Interviewer: The surface this nanobody covers, on a general stress protein from Oxalobacteraceae, is a largely hydrophobic patch of helix and neighbouring strands. Both chains are numbered sequentially, with no antibody scheme.

The target is: MQDWTTFYEKISAIKFAMLVTHDADGLMEARPFTTQAAGRDGAVWFFTATDSEAVADIRQNPTVLLCYADSSEHRFISSSGTASLVQDRALMEELWKPAFKLFFPQGLDDPALTLLRVDILKADIWDSGKSKMEQMLTMAKAAVGIDIDKDDLGKHSVLKK

The starting binder is: QVQLVESGGGLVQAGGSLRLSCAASESISSLSRMGWFRQAPGPEREFVATIRLSDGKTYYRNSVKGRFTISRDNAKNTVYLQMNNMKPEDTAVYYCAATKGKDRFAQFSPIYWGQGTQVTVSS

Predicted structure:
Amino acid sequence: MQDWTTFYEKISAIKFAMLVTHDADGLMEARPFTTQAAGRDGAVWFFTATDSEAVADIRQNPTVLLCYADSSEHRFISSSGTASLVQDRALMEELWKPAFKLFFPQGLDDPALTLLRVDILKADIWDSGKSKMEQMLTMAKAAVGIDIDKDDLGKHSVLKK
Amino acid sequence: QVQLVESGGGLVQAGGSLRLSCAASESISSLSRMGWFRQAPGPEREFVATIRLSDGKTYYRNSVKGRFTISRDNAKNTVYLQMNNMKPEDTAVYYCAATKGKDRFAQFSPIYWGQGTQVTVSS
């Protein structure tokens, strides 16, 4: 069963998203973002820089799409929502890692450092739920007419708030 | 995949100098940031120095400012750490780090690490 708990677990496991925004001309722009927390306060959280193009886009149009893909698990997720910038020192301290100084040498005191909060409104999940060996067995059963569970062929789930 | 190979580590007396090199497997002009981290006995690597490759801007850990200099040689695809006036507390395994991301989103780009080189400062 797909629900919001399993959605957050899956995007946490994938970790990297393509964040899609609208630029000033209405064109869509995408770039990779790393998920720092999923489900905390019912949201998805990222570090970002206040002076980035992504943030400039979000300030003009906060509607975003987060796309996750794990080809090895045959799992793909498209989720739309609303992005906002959040200064929460306690959460930033919790999520911070020393290697992030490669990007933010001033650490948590960097004036450009911020959290991006995305409140997800809709998610589409494509998920096989099976290993490659299990998928081959399911297809072999189908080929010889043995009854199979429809969920063994993969599924598309839609979550909406 | 970017591969990074550190060299130049070794034993040095307090007050001495040592130069570390980090050779990248591809042109460093395709990378956005490179830097040096170090790990003494303890749970985490600590930041030492970084260079933004687009404009050459550098940043240093406070305890090494004025003693260490990070620099680059684009022709050799190499970043250097010149360490002067070394102290016993500089003893650590030094790691080179690099990323391709053009923005400051540490969490979306993989950080490529070298294997590390030991630096030991004797008193």

Designer: Structures and outcomes here are all computed predictions, with nothing measured in a lab. Each round is compared with the parent sequence, the best design so far.

Interviewer: With G35Y in CDR1 and A98Y, A106F and S109D in CDR3, does the binder become less sticky?

Designer: Yes, far less, in the prediction. The original small residues at most graze the target, around L102, T34 and F103. Added rings and charge may not fit, but no reliable complex emerges to show which is responsible.

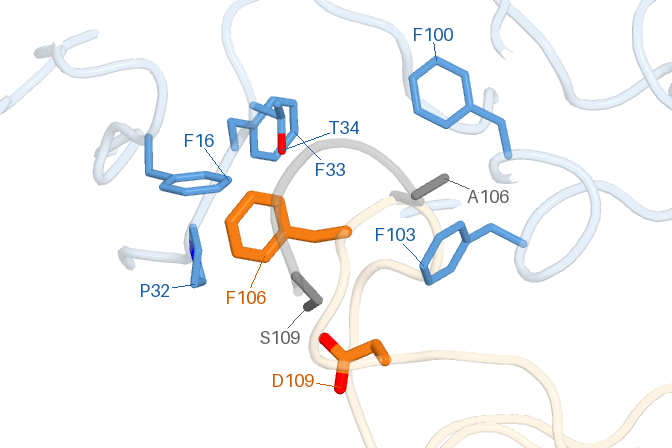
A106F and S109D near target F16, T34 and F103, with old side chains gray, new ones orange and target residues blue. Dashes in these pictures mark polar contacts in a single prediction; a bond that most other predictions lack is treated as absent in the text.

Interviewer: Are R33Y in CDR1 and Q107D in CDR3 harmful or helpful?

Designer: Helpful, the prediction says, and both are kept. Binder R33 lies against target L102, while tyrosine also reaches F103, plausibly suiting that greasy helix better than a charge. Position 107 only shifts from brushing target F33 to brushing P32. Binder T50 also gains a hydrogen bond to target L102's backbone. Neither substitution can take sole credit.

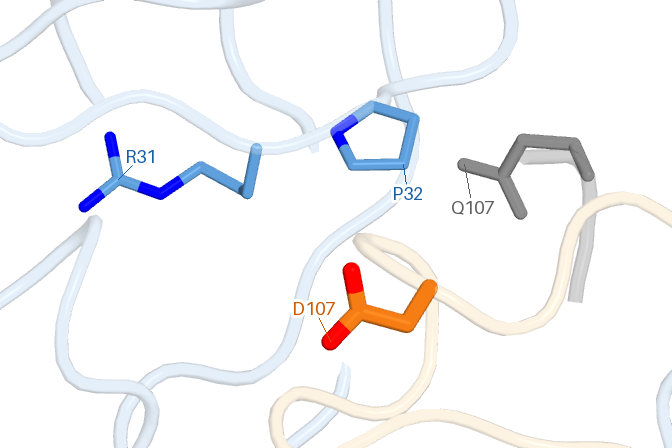
Q107D beside target R31 and P32, with the old binder laid onto the new pose.

Interviewer: Is Y59R in CDR2, with I111T in CDR3, neutral for binding?

Designer: No, it's predicted to be very detrimental, leaving no dependable pose. Binder Y59 rests on target P105, and binder I111 on target A99, L102 and F103. More polar replacements probably suit those nonpolar partners poorly.

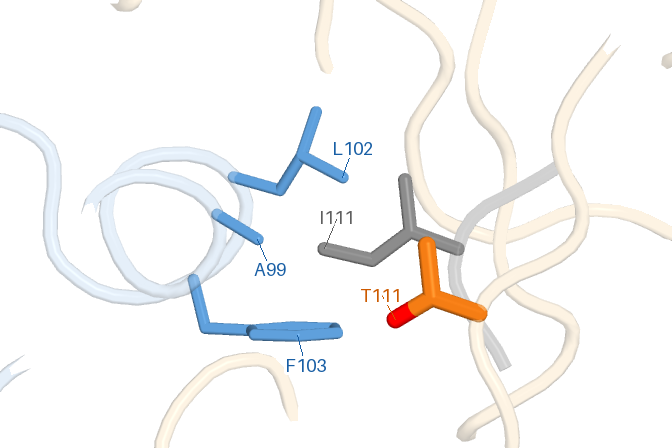
I111T beside target A99, L102 and F103.

Interviewer: Do A97M, D103E, R104I and F108L, all in CDR3, strengthen or weaken the complex?

Designer: They weaken the modelled complex greatly, and its arrangement becomes uncertain. In the parent sequence, A97 meets target L102, D103 makes only glancing contact, R104 forms salt bridges with target D51 and D110, and F108 touches target F103. Losing the charge and the ring could both matter.

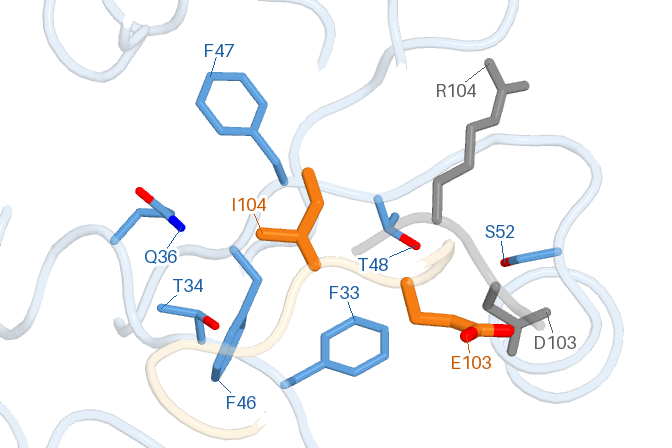
R104I and D103E near target T34, T48 and S52, with the variant laid onto the earlier pose.

Interviewer: Would T50V in CDR2 and D103Y in CDR3 help or hurt?

Designer: Hurt, by prediction. Valine keeps threonine's contact with target P105 but lacks the hydroxyl that bonds to target L102's backbone. The new tyrosine merely skims target F103. I suspect the lost bond, though it isn't isolated.

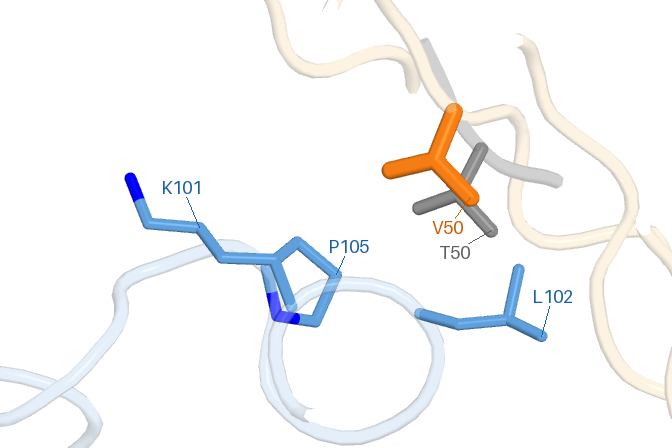
T50V beside target K101, L102 and P105.

Interviewer: Categorise this CDR3 set: F105G, A106S, D107N and S109A.

Designer: Affinity-enhancing, as computed, so it enters the parent sequence. Glycine gives up phenylalanine's contacts with target F47, T48, F104 and L113, and serine retreats from target R31 and F33. However, N107 reaches target F103, A109 extends from target F16 to P32, F33 and T34, and binder F108 gains target T48 and F104. Removing one ring may let the loop settle around another.

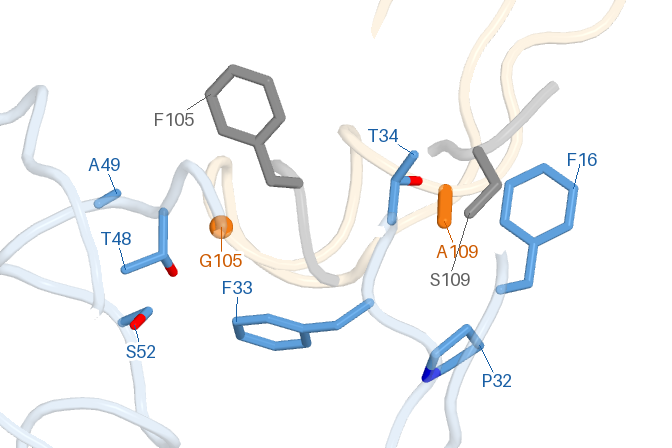
F105G and S109A near target F16, P32, T34 and T48.

Interviewer: With A97F and F108M in CDR3, is the binder less sticky?

Designer: Yes, predicted to be much less so, with no trustworthy placement. Binder F108 sits among target F47, T48, F100, F103 and F104, an aromatic pocket that flexible methionine may fill poorly. A ring at 97 could also crowd target L102.

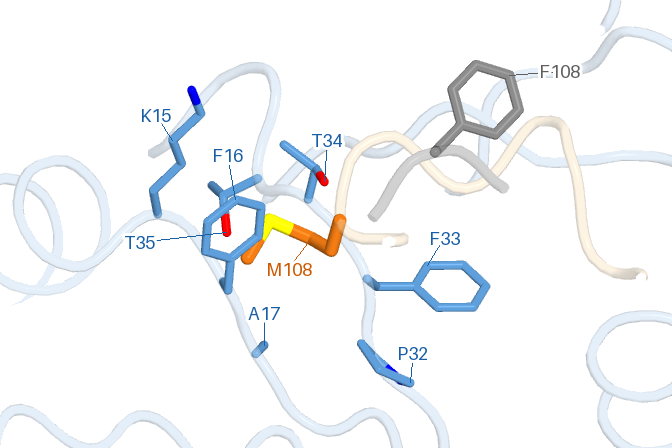
F108M near target F16, F33 and T34, with the variant laid onto the earlier pose.

Interviewer: Are Y33W in CDR1 and A97Y in CDR3 harmful or helpful?

Designer: Very harmful, apparently, and no convincing complex is predicted. Both original residues touch target L102, and binder Y33 also meets target F103. Enlarging both may overfill the space around that leucine.

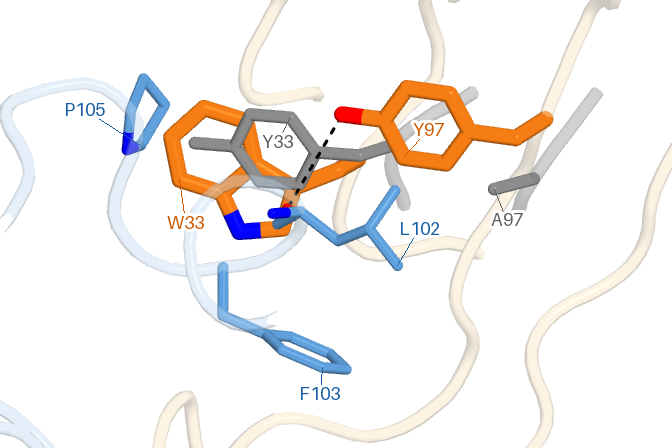
Y33W and A97Y near target L102, F103 and P105.

Interviewer: Is P110S, in CDR3, a neutral change?

Designer: No, it's predicted to be beneficial, and it's carried forward. Neither residue touches the target consistently. Elsewhere, binder R104 gains a hydrogen bond to target F103's backbone, F108 reaches target L113 and T99 regains target L102, while I111 leaves target A99. Releasing proline's backbone constraint may help the loop seat itself.

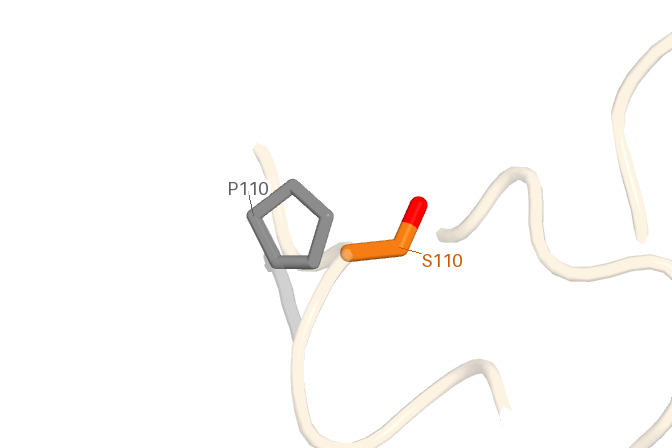
P110S, with no target residue close enough to be drawn.

Interviewer: Does S106Y, in CDR3, strengthen or weaken the complex?

Designer: It weakens the predicted complex. Serine has no lasting contact, whereas tyrosine lies against target F16 and P32 and makes a backbone hydrogen bond with target T34. But binder D103 loses target S52 and E53, and binder R104 trades target D110 for D51. The ring seems to gain its contacts by displacing the loop.

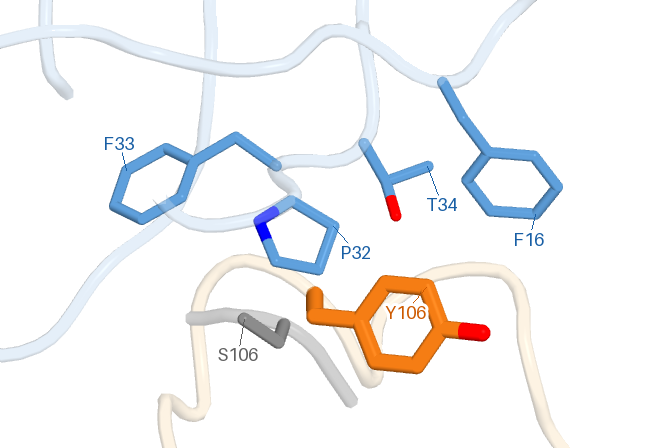
S106Y beside target F16, P32 and T34, with the old binder laid onto the new pose.

Interviewer: Would G105F and S110P, both in CDR3, help or hurt?

Designer: Hurt badly, according to the prediction. Phenylalanine presses against target T48, A49 and F104 where glycine is hardly in contact, proline stays clear, and binder D103 again loses target S52 and E53. Restoring proline alone would just undo the previous gain, so this large drop suggests the ring costs something too.

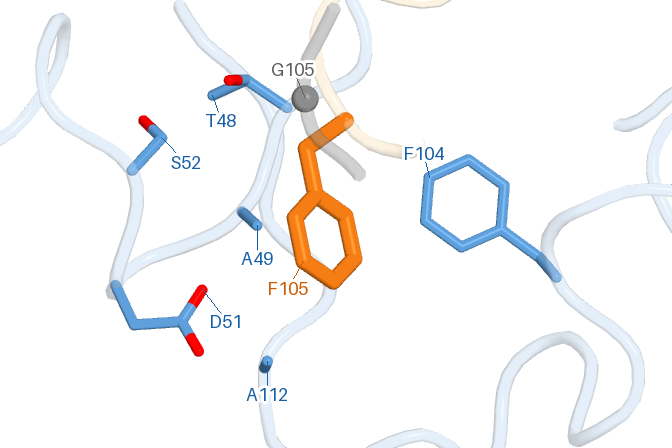
G105F beside target T48, A49, S52 and F104.

Interviewer: Categorise N107L, in CDR3.

Designer: Affinity-neutral, as modelled, so asparagine stays. Both side chains lean on target F103, suggesting this spot accepts polar or nonpolar residues of similar size.

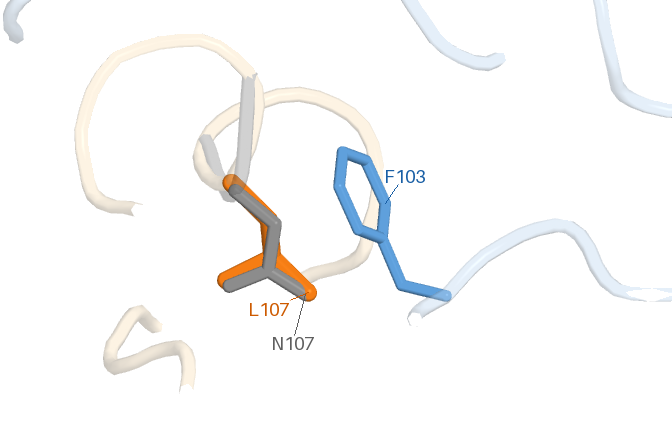
N107L beside target F103.

Interviewer: With M34T in CDR1, Y59I in CDR2, and K102N and A109S in CDR3, is the binder less sticky?

Designer: Yes, the predicted loss is large. Position 34 still grazes target L102, and 59 still meets target P105. Asparagine loses lysine's salt bridge to target E53, while serine exchanges contact with target F33 for a backbone hydrogen bond to T34. The lost charge is one plausible cause.

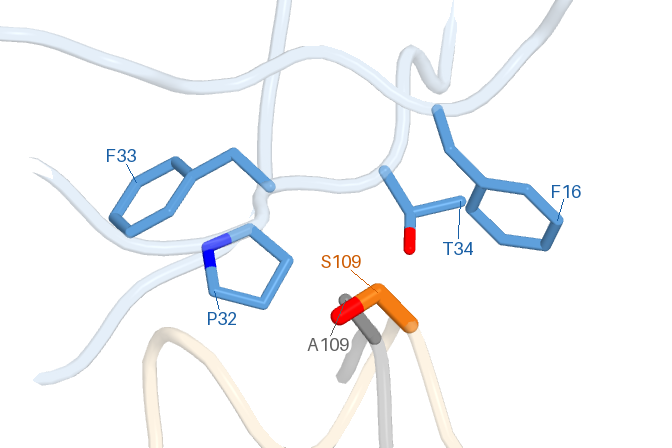
A109S beside target F16, P32, F33 and T34.

Interviewer: Are T50I in CDR2 and G105H in CDR3 harmful or helpful?

Designer: Strongly harmful, in the prediction. Isoleucine touches target K101 and L102 but loses P105 and threonine's hydrogen bond. Histidine reaches target S52, while binder D103 loses both that serine and E53. A missing hydroxyl and bulk at 105 are again suspects.

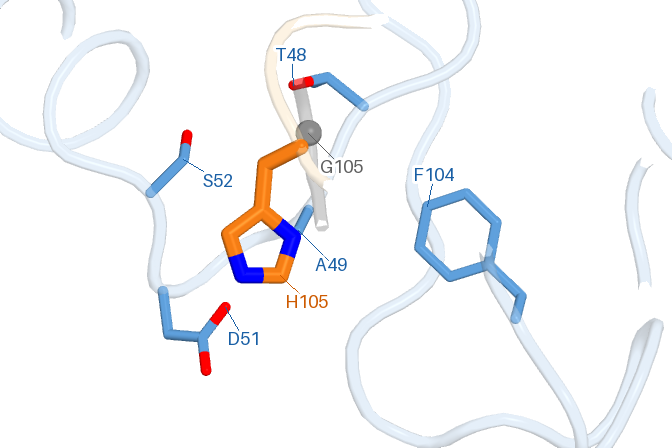
G105H near target T48, D51 and S52.

Interviewer: Is Y59L in CDR2, with D103I in CDR3, neutral?

Designer: No, it's computed to be severely detrimental, without a credible pose. Leucine removes the ring resting on target P105. Isoleucine puts a greasy group where aspartate meets target S52 and bonds to E53's backbone, probably a poor match for that polar edge.

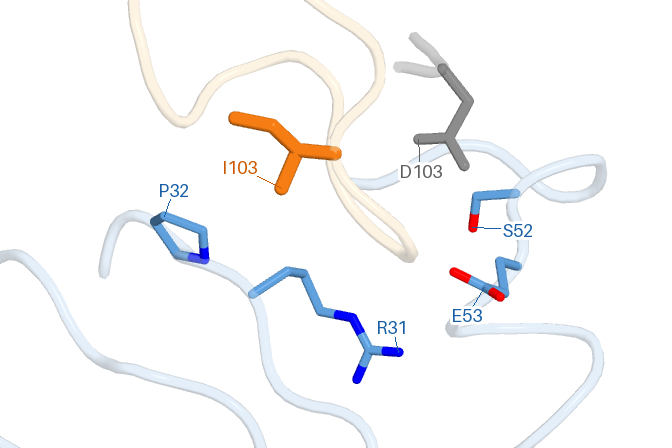
D103I near target S52 and E53, with the variant laid onto the earlier pose.

Interviewer: Does K102H, in CDR3, strengthen or weaken the complex?

Designer: Weakens it, by prediction. Lysine forms a salt bridge with target E53, whereas histidine, shorter and mostly uncharged, finds no stable partner. Binder F108 also loses target L113. This lone substitution supports the value of a long, positive side chain here.

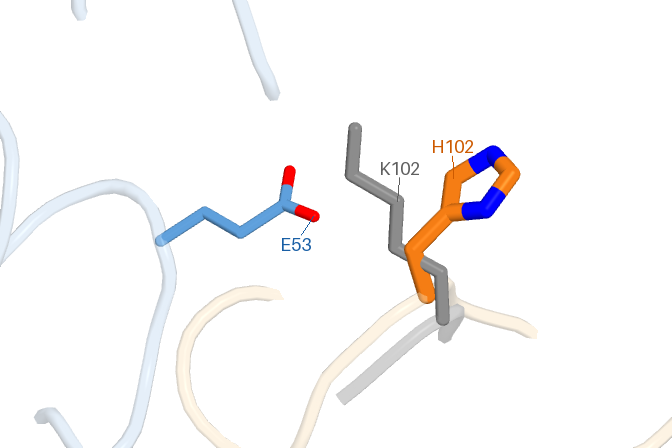
K102H near target E53.

Interviewer: Would A97L, in CDR3, help or hurt?

Designer: Neither, really, as predicted, so alanine stays. Both touch target L102. Binder F37 gains target P98, but binder T99, R104 and W113 each lose some contact. There is evidently room beyond alanine, so size alone may not explain the earlier variants here.

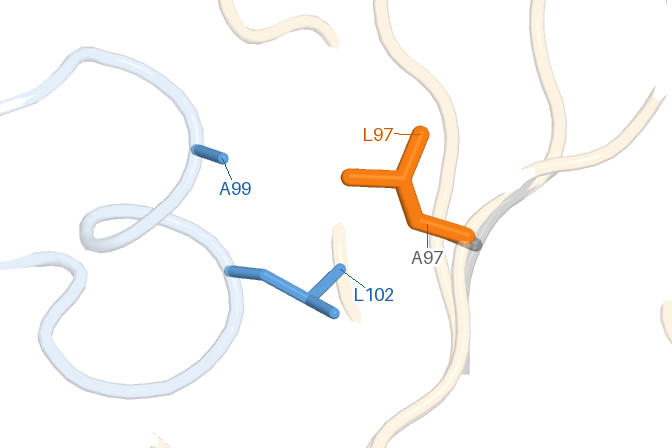
A97L beside target A99 and L102.

Interviewer: Categorise A97M, D103H, F108S and I111M, all in CDR3.

Designer: Sharply affinity-reducing, as computed, with no well-defined complex. Serine cannot fill binder F108's aromatic pocket, which seems the likeliest problem. But the original contacts of 97 with target L102, 103 with target E53 and 111 with target F103 are also at stake.

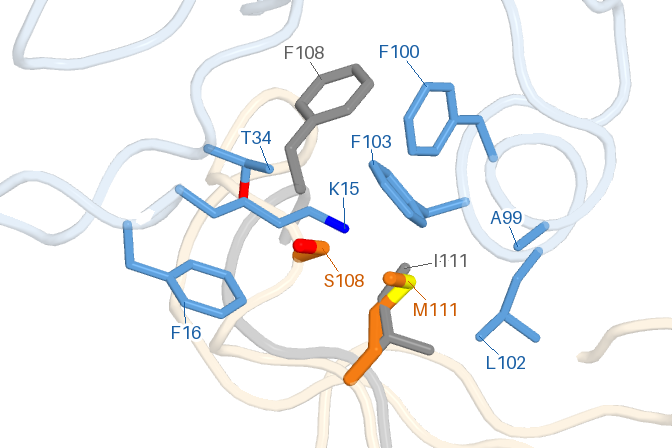
F108S and I111M near target F100, L102 and F103, with the variant laid onto the earlier pose.

Interviewer: Which design comes out best overall?

Designer: The one from the P110S round, carrying R33Y, F105G, A106S, Q107N, S109A and P110S. Its interface is confidently modelled, and it's predicted to bind far better than the start.

Its sequence is: QVQLVESGGGLVQAGGSLRLSCAASESISSLSYMGWFRQAPGPEREFVATIRLSDGKTYYRNSVKGRFTISRDNAKNTVYLQMNNMKPEDTAVYYCAATKGKDRGSNFASIYWGQGTQVTVSS

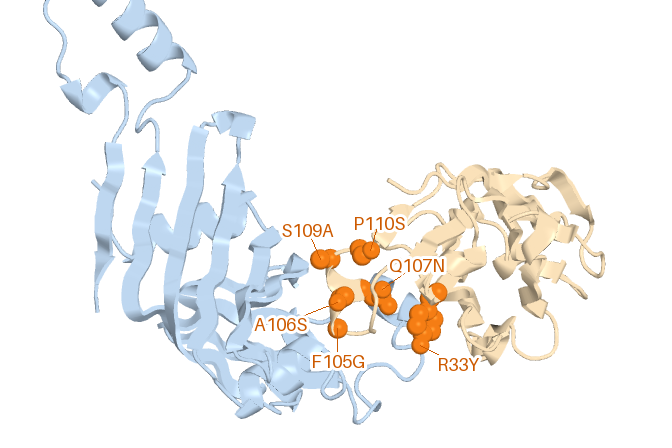
The final complex, with the target pale blue, the binder pale orange and side chains that differ from the start as orange spheres.

Interviewer: So what does this target want from a binder?

Designer: The predictions favor hydrophobic cover for the target's A99, L102 and F103, supplied by binder Y33, F37, A97, T99, I111 and W113. They favor an aromatic F108 in the target's phenylalanine-rich pocket, a small A109 against target F16, P32 and F33, and Y59 over target P105.

For polar contacts, they favor binder T50's hydroxyl at target L102's backbone, K102 and D103 at target E53, and R104 at target D110. Many of these preferences are inferred from grouped substitutions. The clearest things to avoid in the binder are proline at 110, bulk at 106 and probably 105, and losing the lysine at 102. Extra contacts appear to offer little when they pull CDR3 away from its other partners.